# Side-chain changes in a minibinder against a Roseobacter DUF1491 family protein

A phenylalanine on a β-strand was the most distinctive residue of the site, an aromatic ring among aliphatic and charged neighbors. The target was a DUF1491 family protein from an uncultured Roseobacter sp., possibly one domain of it, and the binder was an 80-residue helical minibinder.

Target sequence: MARLTARFWIDAYLARLRTQDIPAFIVTHGDDTAGSVLVKVNQLDGQATVYQRSYNLLDDKQSWAILEQGDEVQVDASIARQRGFDPDIWVVEVEDRQGRHLLDQPGMA

Starting binder: RRRLTLREEYELYRERAIKILRPWEAEGTDASRFDEMRDWYLAMFDRYVEDNPDFDPDEADEWREKLEEMLDRLYREFYE

Backbone model:
């Protein structure tokens, strides 16, 4: 099955986070149909992690992989570099002190 | 690191709101996203107070009012 449109996936992801009372915001609006998605998880203590989808050619599957992890300034710099390469990219920010993100749940890739 | 004071918790949300509003202003993001952010930050503050029952409840109420007033002022600055 082909991936959902970027906008539909993001809306479903935000709805899932809301059921767990995890705040999340669309910080950067990308291309509704085919835009890639970055998910920044901010632990509100100066630490953050940004995830991107990674495609595995060997098993033809996608998964969420860490693009950058560390100080929020460092993570934001990494996000800015990705936006420079791809102006259609979405940035979703998830804010949770425990670092919950739900990206490892079934069907989220 | 140490638990944040009520003032520090307020300042955290103030800084977060301003940081998020900058790209939203640049994109012309509609007010419904602001309303959602406001509701989240008020709920997060309430949760923090609930999780730390040794805070003075009168002081917590004062900072909660300050947070609500600050978010309402940001709304007016950006959307009115």
């Amino acid at each position: 099955m082909a991936r959902l449109t970027a906008r539909f996936w993001i809306d479903a992801y935000l709805a899932r986070l809301r059921t767990q009372d995890i705040p999340a915001f669309i910080v950067t609006h990308g291309d509704d149909t085919a835009g890639s998605v970055l998910v920044k998880v901010n632990q509100l203590d100066g630490q953050a992690t940004v995830y991107q989808r990674s495609y595995n050619l060997l098993d033809d599957k996608q998964s969420w992989a860490i693009l950058e992890q560390g100080d929020e300034v460092q993570v934001d710099a990494s996000i800015a570099r990705q936006r420079g390469f791809d102006p259609d990219i979405w940035v979703v920010e998830v804010e949770d002190r425990q670092g919950r993100h739900l990206l490892d749940q079934p069907g989220m890739a | 690191r140490r638990r944040l004071t009520l003032r520090e918790e307020y300042e955290l949300y103030r800084e977060r709101a301003i940081k998020i509003l900058r790209p939203w202003e640049a994109e012309g993001t509609d007010a419904s996203r602001f309303d959602e952010m406001r509701d989240w930050y008020l709920a997060m503050f309430d949760r923090y107070v609930e999780d730390n029952p040794d805070f003075d409840p009168d002081e917590a109420d004062e900072w909660r009012e300050k947070l609500e007033e600050m978010l309402d002022r940001l709304y007016r600055e950006f959307y009115e």

All structures and outcomes here came from computational prediction, and none from experiment. Each mutant was built from and compared with the reference, the best design up to that point, initially the starting binder.

## Helix 1 along the target strands

The first mutant combined E9->W and E27->K. Binder E9 had formed a salt bridge with target R97, and binder E27 a hydrogen bond to the backbone of target H29. With both introduced, predicted affinity fell sharply. No reliable binding mode emerged. Removing acids near target arginines may have been costly, but the two changes could not be separated.

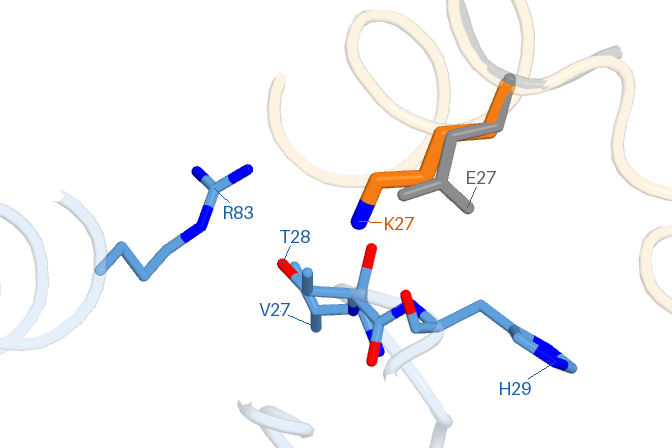
E27->K, overlaid on the earlier design's pose near target V27, T28, H29 and R83, with the old side chain gray, the new one orange and target residues blue. Each close-up shows one of several predicted models, with close polar atoms joined by dashes; the text counts only contacts that most of the models share.

L12->F came with W24->Y. Binder L12 had grazed target L44 and R97, while W24 hydrogen-bonded to the backbone of target I26. Given these changes, the mutant was expected to fall far short of the reference in binding. Its placement was uncertain. Tyrosine may have failed to reproduce the indole's hydrogen bond, or phenylalanine may have crowded its neighbors.

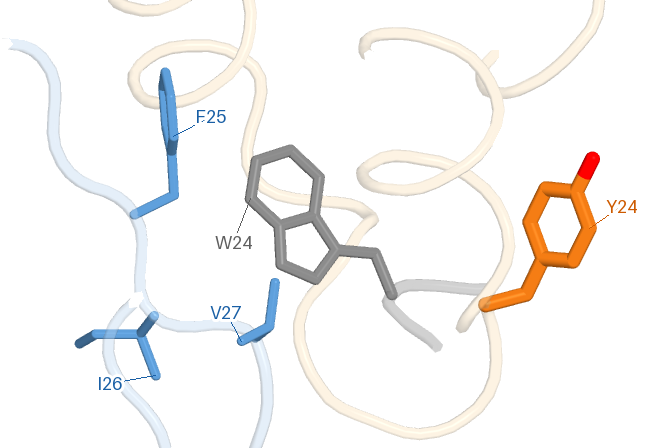
W24->Y beside target F25, I26 and V27.

I20->R replaced a binder residue that lay against target F25. In the model, it appeared to compromise binding. The arginine still touched F25 and formed salt bridges with target E93 and E95, but the binder shifted, and its K19 lost salt bridges to target E72 and D76. New ion pairs apparently did not make up for a compact hydrophobe beside the ring.

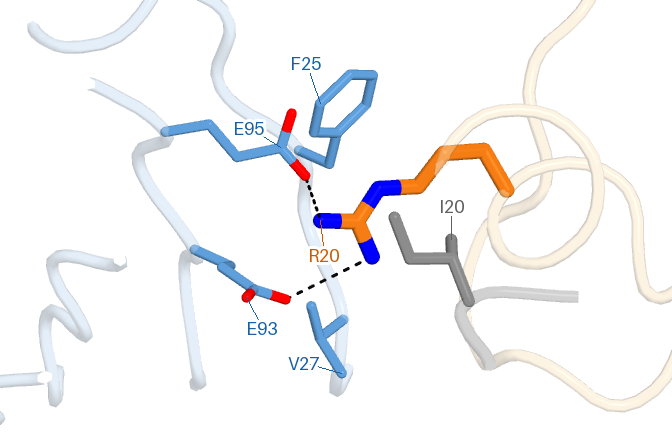
I20->R with target F25, V27, E93 and E95.

## Helix 2 and the phenylalanine

Y41->Q changed a binder tyrosine that rested on target F25 and E95 and hydrogen-bonded to the latter. Relative to the reference, the mutant probably bound much worse, as modelled. Glutamine made no lasting contact, and binder R33 lost its hydrogen bond to the target I26 backbone. The tyrosine likely mattered because it supplied both a ring and a well-placed hydroxyl.

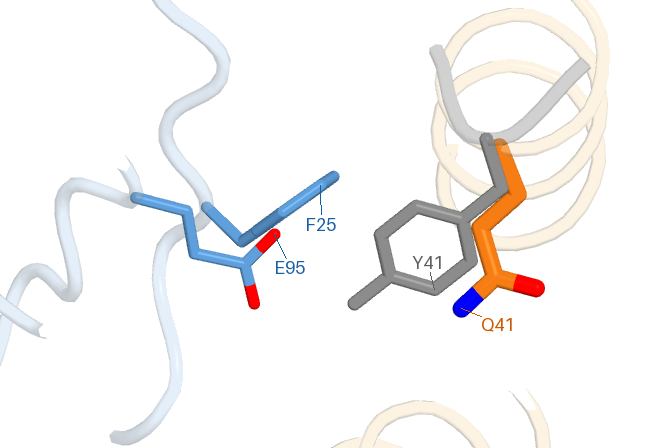
Y41->Q with target F25 and E95.

M37->W altered another binder residue in contact with target F25. Computed affinity dropped steeply, and the complex could not be modelled with confidence. A rigid indole may not have fitted the space occupied by flexible methionine.

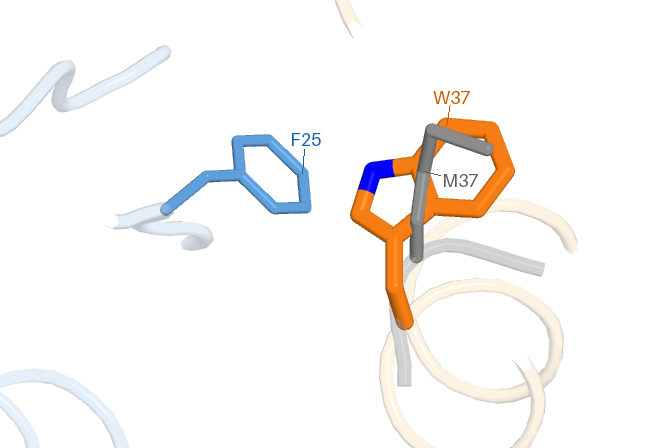
M37->W beside target F25, overlaid on the earlier design's pose.

## The acidic patch

R16->Q was paired with E36->R. Binder R16 had lain against target L44, near the like charge of K40, and formed salt bridges with E72, E93 and E95. Binder E36 had only brushed target R18. The mutant was expected to bind far more weakly than the reference, and it had no dependable pose. Both changes were plausible causes, since one removed a cation from an acidic cluster and the other put one beside an arginine.

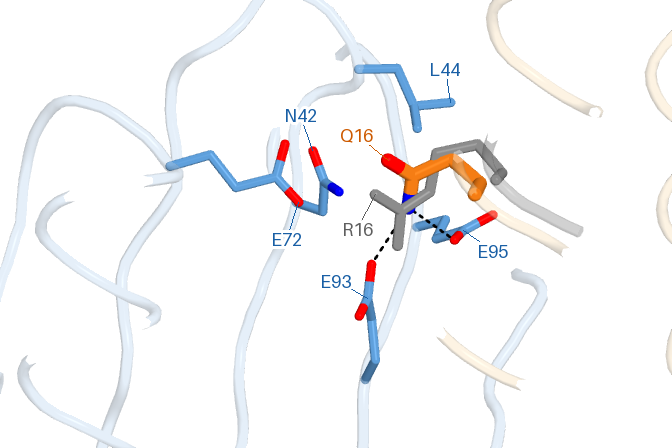
R16->Q with target N42, L44, E72, E93 and E95.

Y13->R replaced a binder tyrosine in marginal contact with target R97. The prediction suggested stronger binding, and the mutant became the reference. R13 formed a salt bridge with target E95, which apparently outweighed its proximity to the positive R97.

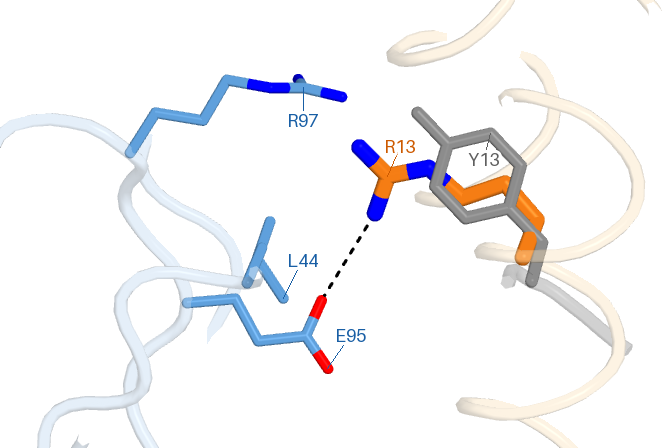
Y13->R with target L44, E95 and R97.

## The D21–P23 loop and positions beyond the interface

W40->T changed a binder tryptophan that spread across target R18, D21, I22, P23 and F25. Relative to the reference, modelled binding was probably much worse. Threonine reached only P23, suggesting that the breadth of the indole had been important.

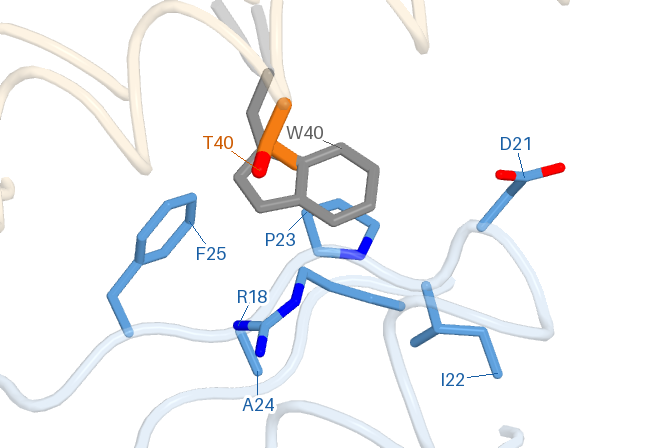
W40->T with target R18, D21, I22, P23, A24 and F25.

A43->L enlarged a binder residue with no persistent target contact. With it introduced, predicted affinity rose, and the change was carried forward. Leucine only grazed target D21, while binder Y48 settled against target R97. These small adjustments did not clearly explain the gain.

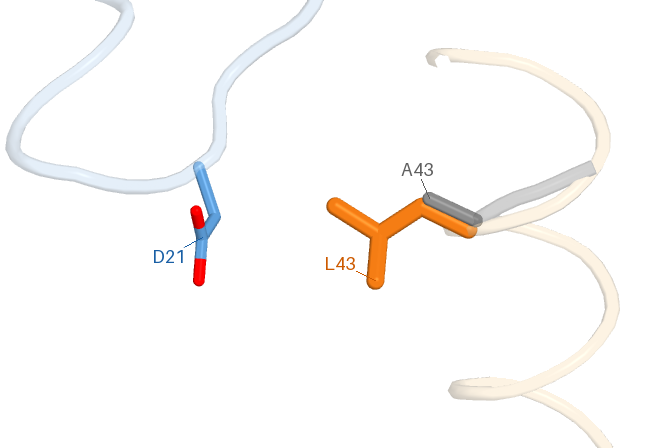
A43->L near target D21.

A60->V lay in binder helix 3, where the alanine had no stable contact with the target. The mutant was expected to roughly equal the reference in binding and was not kept. Valine likewise stayed clear of the target, and a new salt bridge between binder R1 and target D45 brought no evident benefit.

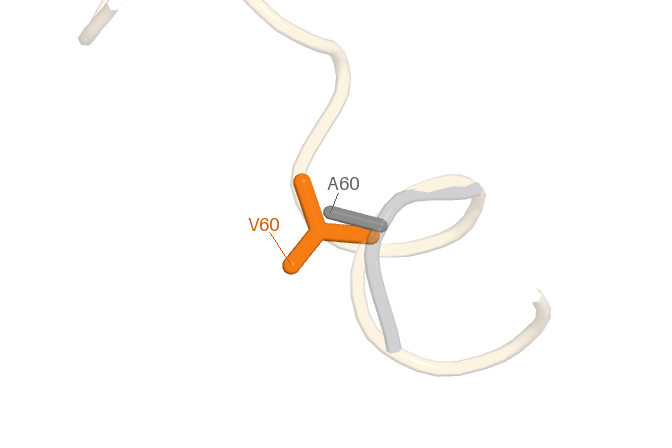
A60->V, with no target residue close enough to be drawn.

E27->S and W40->L together changed the binder's hydrogen-bond partner for the target H29 backbone and its tryptophan spanning the loop and F25. Computationally, the pair appeared to impair binding severely. Serine scarcely reached H29, and leucine kept target R18, D21 and P23 but lost I22 and F25. This agreed with the threonine mutant in suggesting a need for a large ring at position 40, although E27->S may have contributed.

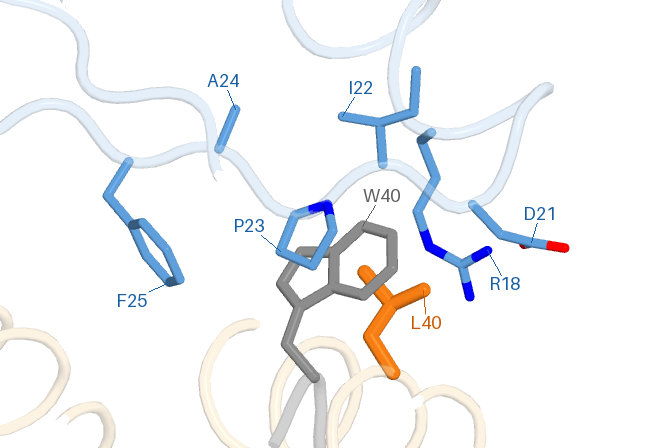
W40->L with target R18, D21, I22, P23, A24 and F25.

## Charged contacts and their hydrophobic neighbors

R16->K was combined with M44->L. Binder R16 had bridged target E72, E93 and E95 and leaned on L44, while binder M44 lay against target P23. The mutant was predicted to bind much worse than the reference. Lysine kept E93 and E95 but lost E72 and L44, whereas leucine still touched P23. Positive charge alone may have been a poor substitute for arginine's broad guanidinium group, though neither change was isolated.

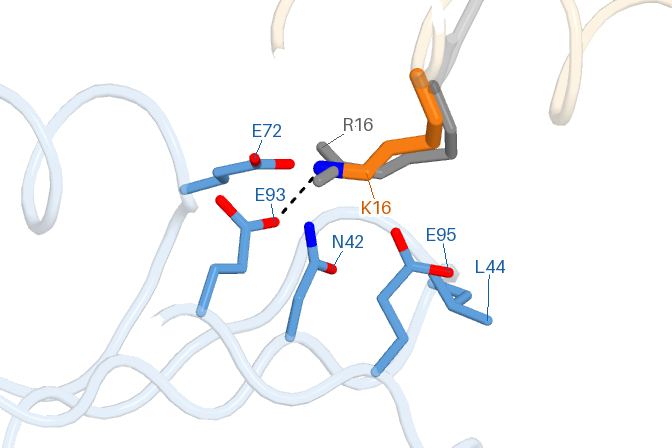
R16->K with target N42, L44, E72, E93 and E95.

E9->D and K19->R preserved the charges of binder residues paired with target R97 and E72, respectively. With both introduced, computed affinity fell. The salt bridges survived, and R19 also reached target D76 while approaching the like-charged K40. Binder E27 lost its hydrogen bond to target H29, and binder Y48 left target R97. The altered side-chain lengths may have nudged the binder out of position.

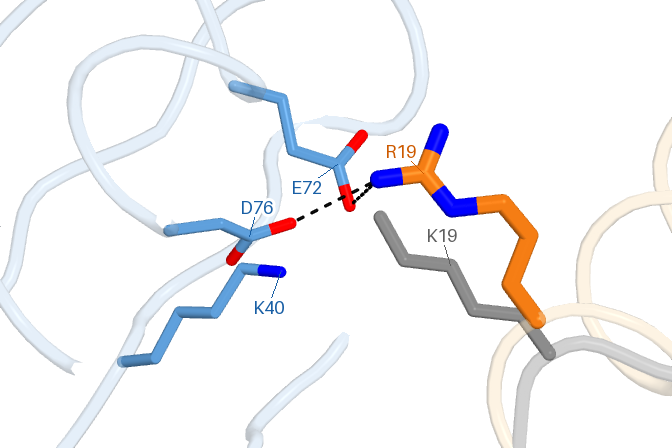
K19->R with target K40, E72 and D76.

## Helix 1 near target V27

Y10->A came with P23->A. Binder Y10 had made no steady target contact, and binder P23 had rested on target V27. This mutant was expected to surpass the reference in binding, and both changes were retained. A10 remained out of contact and A23 still touched V27, while binder E27 gained contact with target T28 and a salt bridge to R83. Removing a proline may have relaxed the helix, but credit could not be assigned to either change.

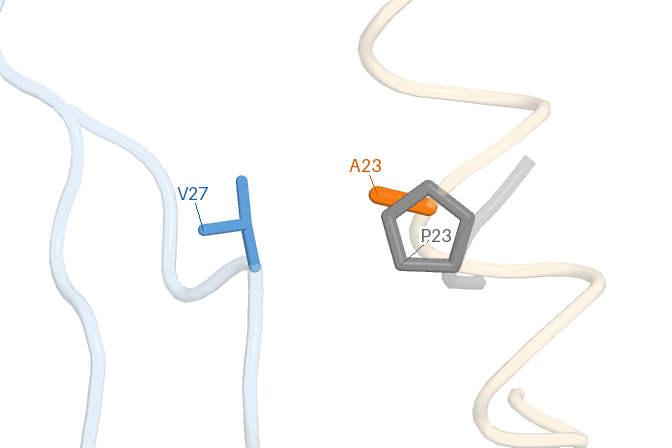
P23->A beside target V27.

I20->R and A23->E placed charges at binder positions touching target F25 and V27, respectively. In the prediction, they appeared to weaken binding. R20 again paired with target E93 and E95, but E23 sat near the like charge of E93, and binder E27 lost its hydrogen bond to target H29. The result echoed I20->R alone, possibly with added repulsion.

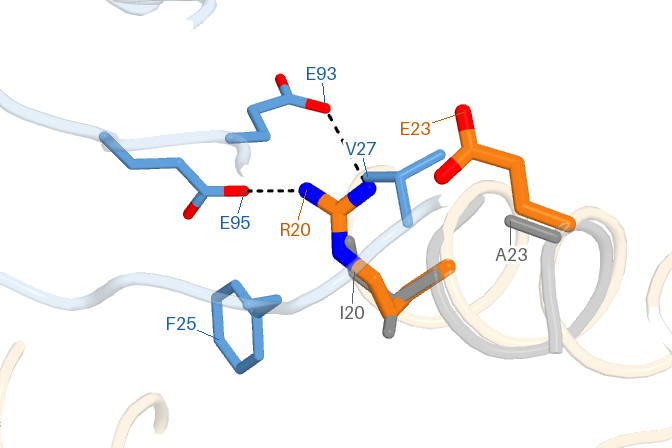
I20->R and A23->E with target F25, V27, E93 and E95.

## The rim of the interface

K19->M changed a binder lysine that by then only skimmed target E72. As modelled, the mutant probably bound about as well as the reference, which stayed in place. Methionine made no lasting contact, suggesting that the lysine contributed little in this design.

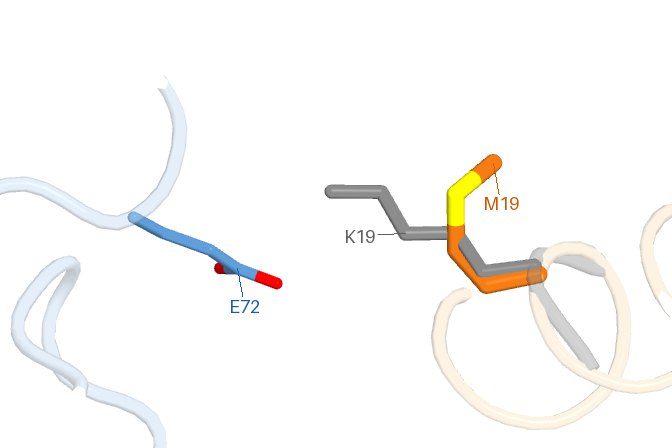
K19->M near target E72.

R47->K altered the binder's salt-bridge partner for target D21. Predicted affinity held roughly steady, and the change was not adopted. Lysine kept the bridge and lay against D21, so either cation seemed adequate.

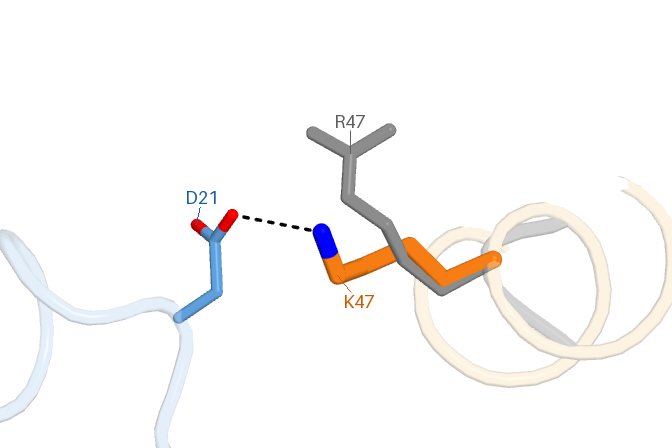
R47->K with target D21.

K19->R and I20->Q changed the binder residues that skimmed target E72 and rested on target F25, respectively. The mutant was expected to fall short of the reference in binding. R19 paired with E72 and Q20 still touched F25, but binder A23 lost target V27 and binder E27 lost its hydrogen bond to target H29. A polar residue beside the ring may again have been unfavorable, although K19->R had also appeared in an earlier weaker mutant.

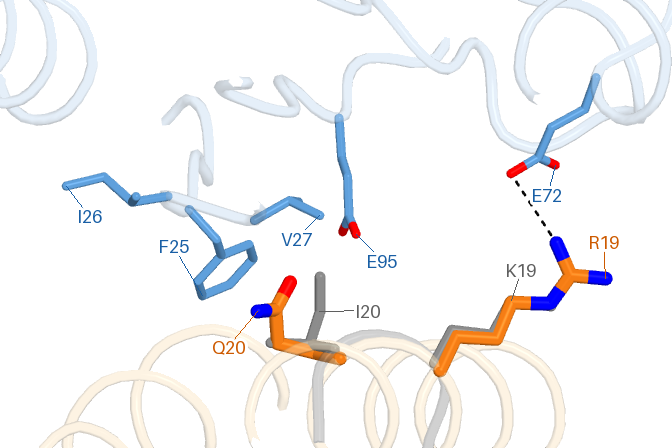
I20->Q and K19->R with target F25, I26, V27, E72 and E95.

## The overall interface

The best design carried Y10->A, Y13->R, P23->A and A43->L. It was predicted to bind far better than the starting binder, with a confidently modelled interface.

Final binder: RRRLTLREEAELRRERAIKILRAWEAEGTDASRFDEMRDWYLLMFDRYVEDNPDFDPDEADEWREKLEEMLDRLYREFYE

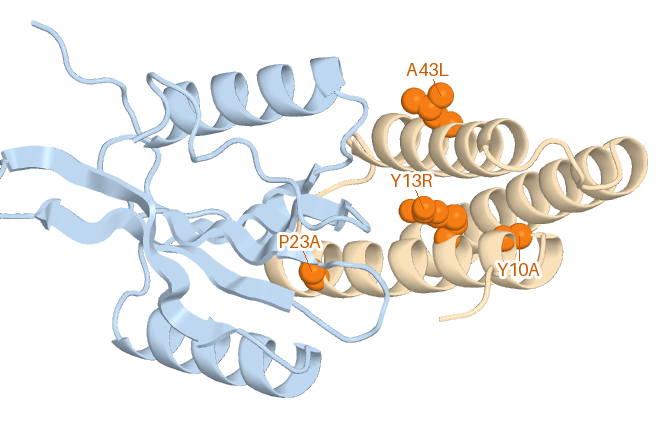
The whole final complex, with the target pale blue, the binder pale orange and side chains that differ from the start as orange spheres.

The predictions favored a hydrophobic surround for target F25, built from binder I20, M37, W40 and Y41. Position 20 preferred isoleucine to arginine, and 37 methionine to tryptophan. Position 40 called for a broad ring covering the adjacent loop, and 41 for a tyrosine able to hydrogen-bond to target E95.

At the target's acidic patch, they favored binder R13 and, on evidence from paired changes, R16. Paired changes also supported keeping binder W24 and E27 against the target backbone, E9 opposite target R97, and alanine at 10 and 23. Leucine was preferred to alanine at binder position 43, either cation served at 47, and K19 was dispensable in the final design.

Overall, the predictions argued against shrinking the aromatic anchors, crowding target F25, placing an acid near target E93, or trading hydrophobic packing for additional salt bridges.